A small, acidic protein poses an awkward problem for a binder. Its carboxylates and exposed backbone groups are well served by water, and any that become buried need new partners. The target here was an acyl carrier protein from Bacteroidota, at a site where such groups mingle with a few hydrophobic side chains across short helices and loops. The binder was a nanobody, numbered sequentially along its chain. All structures and outcomes described here were predicted by a model, and none was measured.

Target: MSEIAEKVKAIIIDKLGVEASEVTPEASFTNDLGADSLDTVELIMEFEKEFNVSIPDDQAENIGTVGQAISYLEEHAK

Starting nanobody: QVQLVESGGGLVQPGGSLRLSCAASGFTLGDYNNYWVRQAPGKGPEWLSHMFAKNGRTKYTDSVKGRFTISRDNAKNTLYLQMNSLKPDDTAVYYCVAAEVDFRGKLYWGQGTQVTVSS

Each mutant carried substitutions in the nanobody and was compared with the reference, the best design up to that point.

The first mutant combined V101→I and F103→R in CDR3. V101 had rested on target G34, and F103 against target T40 and E61. Predicted affinity increased, and this mutant became the reference. I101 reached T30 as well as G34, while R103 kept the old packing and added a hydrogen bond to the target backbone at A60. Arginine plausibly suited this acidic surface, although neither substitution could be credited alone.

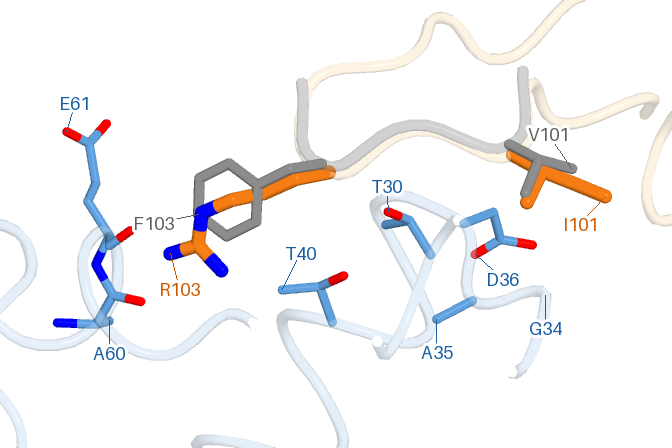
F103→R and V101→I near target T30, G34, T40, A60 and E61, with old side chains gray, new ones orange and target residues blue. Only one of the repeated predictions is pictured each time, with dashes for its possible hydrogen bonds; only those that persist from model to model count as bonds in the text.

R103→F, R104→G and G105→A altered consecutive CDR3 positions. Alongside the contacts of R103, R104 had formed a salt bridge with target E61, and the G105 backbone had bonded to target S37. The modelled interaction became far weaker, with no reliable binding geometry. Since the starting design had accommodated F103, the lost salt bridge or reduced loop flexibility may have contributed.

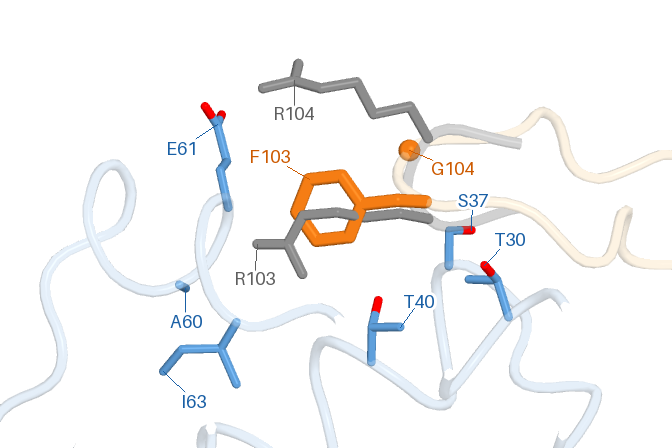
R103→F and R104→G near target T40, A60 and E61.

D102→S changed a CDR3 residue whose backbone was hydrogen-bonded to that of target S37. Predicted affinity stayed about level, and the reference stood. Serine made the same bond, which needs no particular side chain, though I101 slipped off target T30.

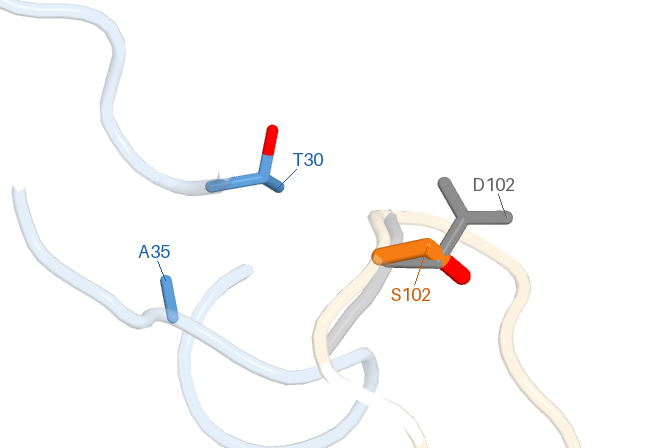
D102→S near target T30 and A35.

L107→F enlarged a CDR3 side chain that only grazed target S37. It was predicted to be harmless, without earning adoption. The ring lay against target L38, but binder F52 and I101 lost touch with target G17 and T30, respectively, perhaps offsetting the gain.

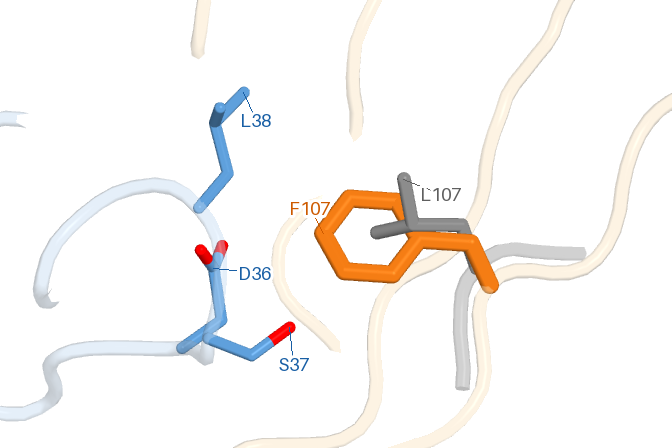
L107→F near target D36, S37 and L38.

N55→W in CDR2 came paired with I101→N. N55 had hydrogen-bonded to the backbone of target G17, and I101 had covered target T30 and G34. The pair was predicted to impair binding severely and was discarded. W55 packed on target V18 and E22, bonding to the latter, and N101 bonded to the G34 backbone. However, binder K54 lost its salt bridge with E22 and its packing on target D32, while F52 left G17. The new contacts seemed to come at the expense of more useful ones.

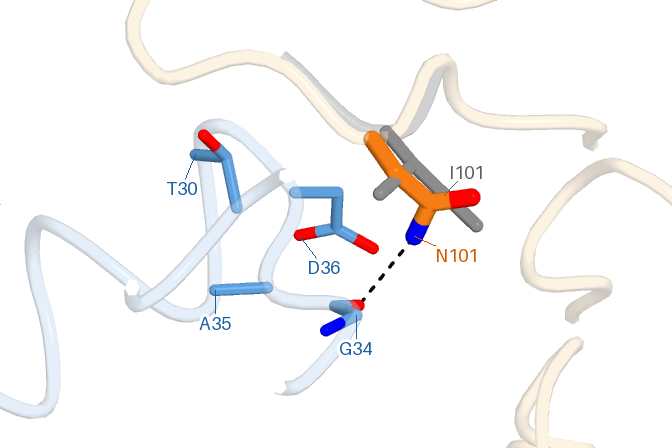
I101→N near target T30 and G34.

I101→L moved the branch point of the side chain lying over target T30 and G34. The modelled interaction was about as strong as before, so isoleucine stayed. Leucine touched only G34, and R103 lost its bond to target A60, suggesting that neither the T30 contact nor that bond was decisive.

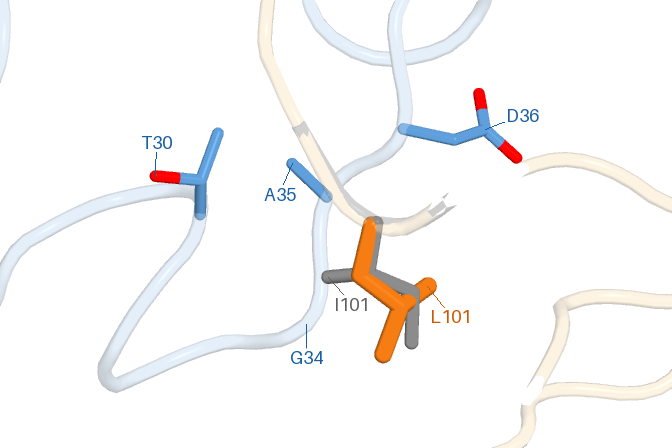
I101→L near target T30 and G34.

The next mutant joined N55→F, A99→G and R104→S. The old residues had supplied a hydrogen bond to the target G17 backbone, packing on target D36 and the salt bridge with target E61, respectively. Predicted affinity fell sharply, and the model found no convincing complex. Stripping side-chain contacts from three parts of the site was probably too much, but the blame could not be apportioned.

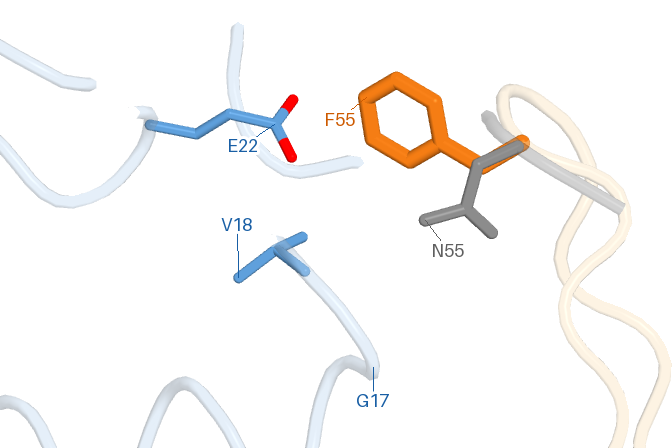
N55→F near target G17, V18 and E22, with the mutant laid onto the reference pose.

E100→F and I101→V changed neighbors in CDR3. E100 had only brushed target D36 and S37, whereas I101 lay on T30 and G34. Together they were predicted to be very harmful, leaving the binding geometry uncertain. Valine had been accommodated in the starting design, so suspicion fell on F100, whose bulk may have disturbed the loop.

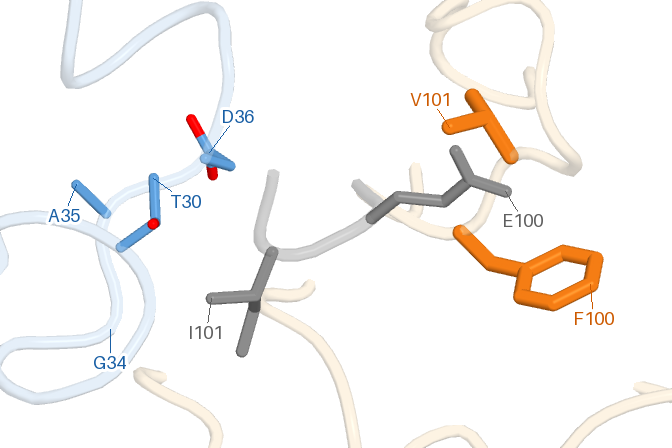
I101→V and E100→F near target T30, G34 and D36, with the mutant laid onto the reference pose.

N33→L was a single substitution in CDR1. The asparagine had packed on target D36 and hydrogen-bonded to D36, D39 and the backbone of G34. Predicted affinity was much lower, and no dependable pose emerged. Leucine is similar in size, but its side chain cannot form hydrogen bonds, so it would presumably have left two carboxylates poorly satisfied.

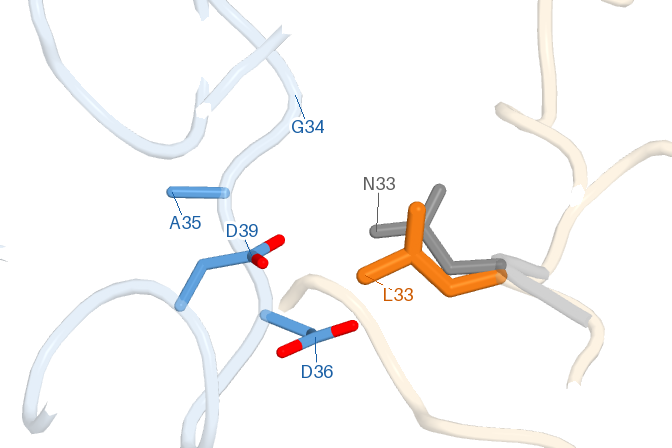
N33→L near target G34, D36 and D39, with the mutant laid onto the reference pose.

R57→K exchanged one cation for another in CDR2. The arginine had bonded to the target backbone at G17 and V18, packed on G17 and E19, and formed a salt bridge with E19. The modelled interaction grew stronger, making this the new reference. Lysine kept only the G17 bond and the salt bridge, so the contacts did not explain the gain.

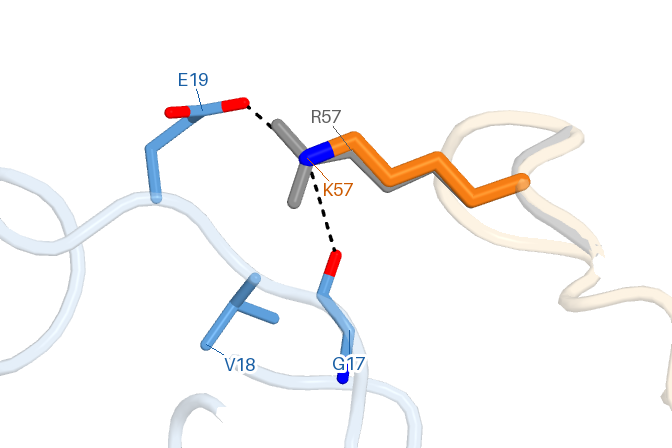
R57→K near target G17, V18 and E19.

Y35→F in CDR1 was tested with F52→S in CDR2 and A99→V in CDR3. Y35 had hydrogen-bonded to target D36 and packed on D36 and L38, F52 had covered target L16 and G17, and A99 had touched D36. Predicted affinity decreased steeply, and the nanobody could not be placed with confidence. A missing hydroxyl, lost aromatic packing or crowding beside D36 could each have contributed.

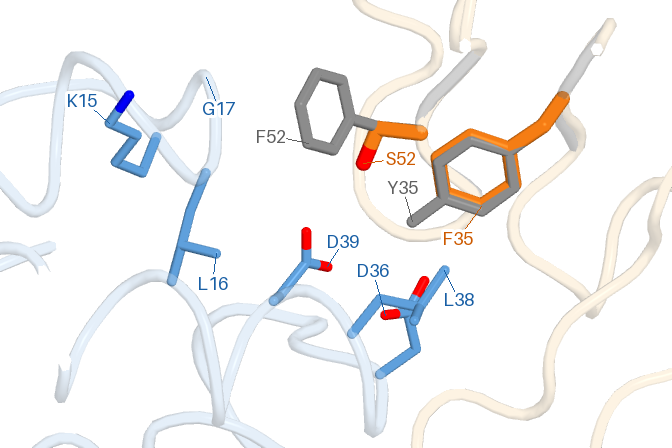
Y35→F and F52→S near target L16, G17, D36 and L38, with the mutant laid onto the reference pose.

Another mutant carried K57→I, D102→S and R103→L. K57 had engaged target G17 and E19, D102 the backbone of S37, and R103 target T40, E61 and A60. The modelled interaction was much weaker and had no trustworthy geometry. S102 had been harmless alone, which pointed toward the other substitutions, each removing a positive charge from a binder facing an acidic target.

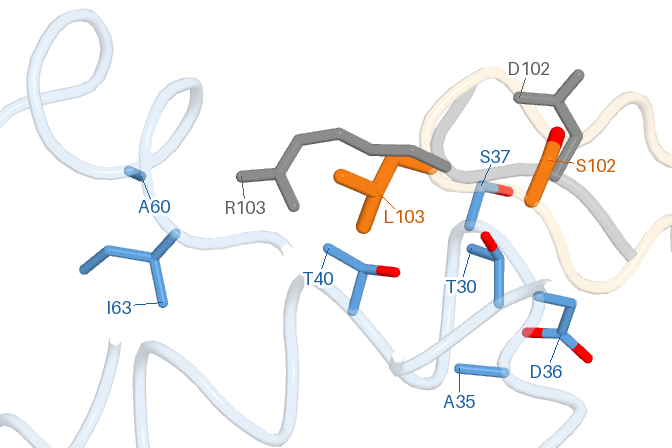
R103→L and D102→S near target S37, T40 and A60, with the mutant laid onto the reference pose.

D102→S was then tested alone in the K57 reference, where D102 still made its backbone bond with target S37. Once again predicted affinity hardly moved, and the reference was kept. The bond survived, consistent with the side chain mattering little.

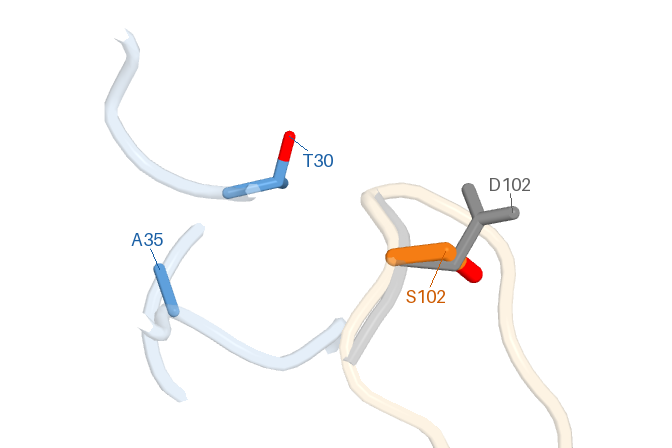
D102→S near target T30 and A35.

K57→I and D102→S next appeared with L107→Y. K57 had held target G17 and E19, D102 had bonded to S37, and L107 in this reference lay against target L38. The combination was predicted to improve binding, and all three substitutions were carried forward. Y107 packed on S37 and hydrogen-bonded to D36 and the backbone of S37 and L38. S102 kept its bond, while I57 gave up the salt bridge and scarcely reached G17. Binder K54 gained packing on target G34, and the R103 backbone replaced that of G105 as a partner for S37.

Because phenylalanine at 107 had been neutral, the tyrosine hydroxyl was a plausible source of the gain, though it was never isolated. The tolerance of I57 here also cast suspicion on L103 in the earlier mutant containing I57 and S102.

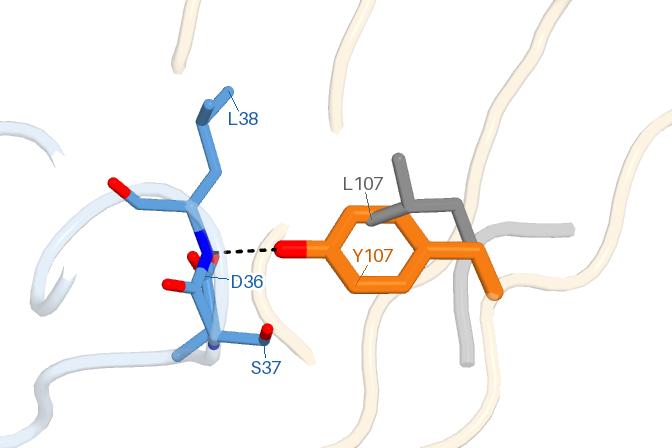
L107→Y near target D36, S37 and L38.

G30→S in CDR1 accompanied R104→Y. G30 had no lasting contact with the target, while R104 formed the salt bridge with target E61. Predicted affinity was essentially unchanged, and neither was adopted. S30 likewise made no steady contact, and Y104 only skimmed E61.

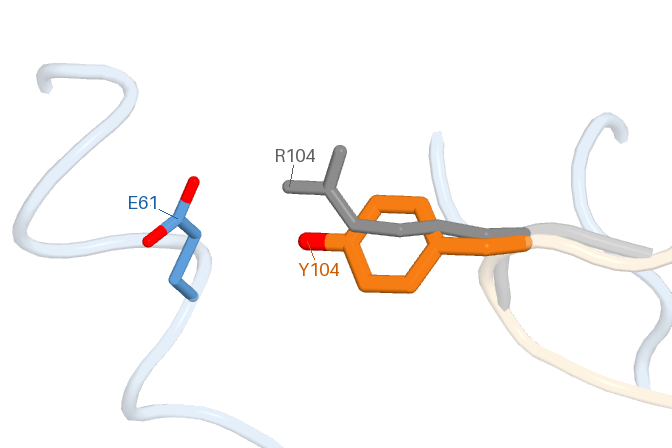
R104→Y near target E61.

R104→Y was also examined by itself, replacing the same partner of target E61. It too was predicted to be harmless, and the reference remained. With tyrosine again hardly reaching E61, the salt bridge appeared dispensable in this background, and its loss alone was unlikely to explain the earlier results with G104 and S104.

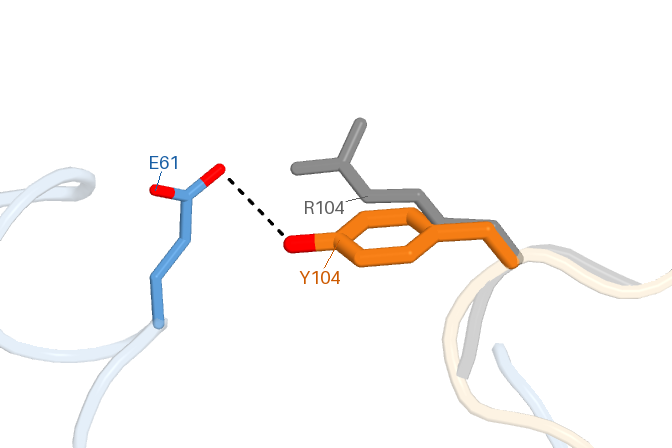
R104→Y beside target E61.

The best design overall thus carried R57→I, V101→I, D102→S, F103→R and L107→Y. Its predicted affinity was far higher than that of the starting nanobody, although the model was only moderately confident of the interface.

Final nanobody: QVQLVESGGGLVQPGGSLRLSCAASGFTLGDYNNYWVRQAPGKGPEWLSHMFAKNGITKYTDSVKGRFTISRDNAKNTLYLQMNSLKPDDTAVYYCVAAEISRRGKYYWGQGTQVTVSS

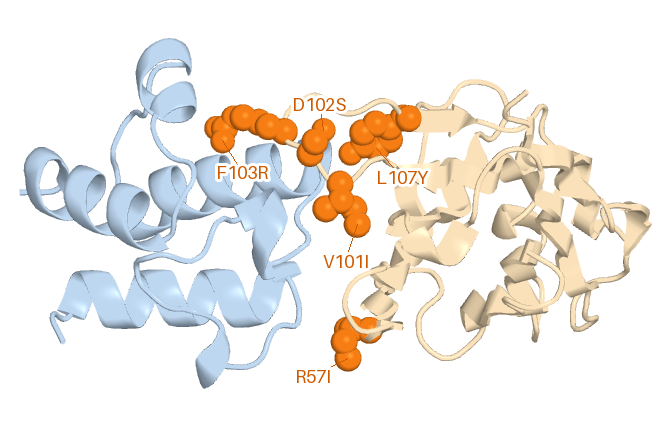
The whole final complex, with the target pale blue, the binder pale orange and side chains that differ from the start as orange spheres.

Above all, the predictions favored hydrogen-bonding partners for the target stretch from G34 to D39. Binder N33 had the clearest support, with the hydroxyl-bearing rings of Y35 and Y107 also converging on D36 and a small A99 beside it. Around this center, binder W47 and F52 covered target L38 and L16, and K54, N55 and K59 met target E22 and the backbone of D32, G17 and D14, though none of these was tested singly. Position 101 suited a branched aliphatic residue over target G34, and position 103 an arginine reaching toward target T40, A60 and I63.

Position 102 accepted aspartate or serine, and the salt bridges from 57 and 104 appeared optional. The clearest thing to avoid was a nonpolar replacement for N33. Large rings at 55 or 100, leucine at 103, and simultaneous removal of several established contacts were also disfavored, but only on the evidence of combined substitutions.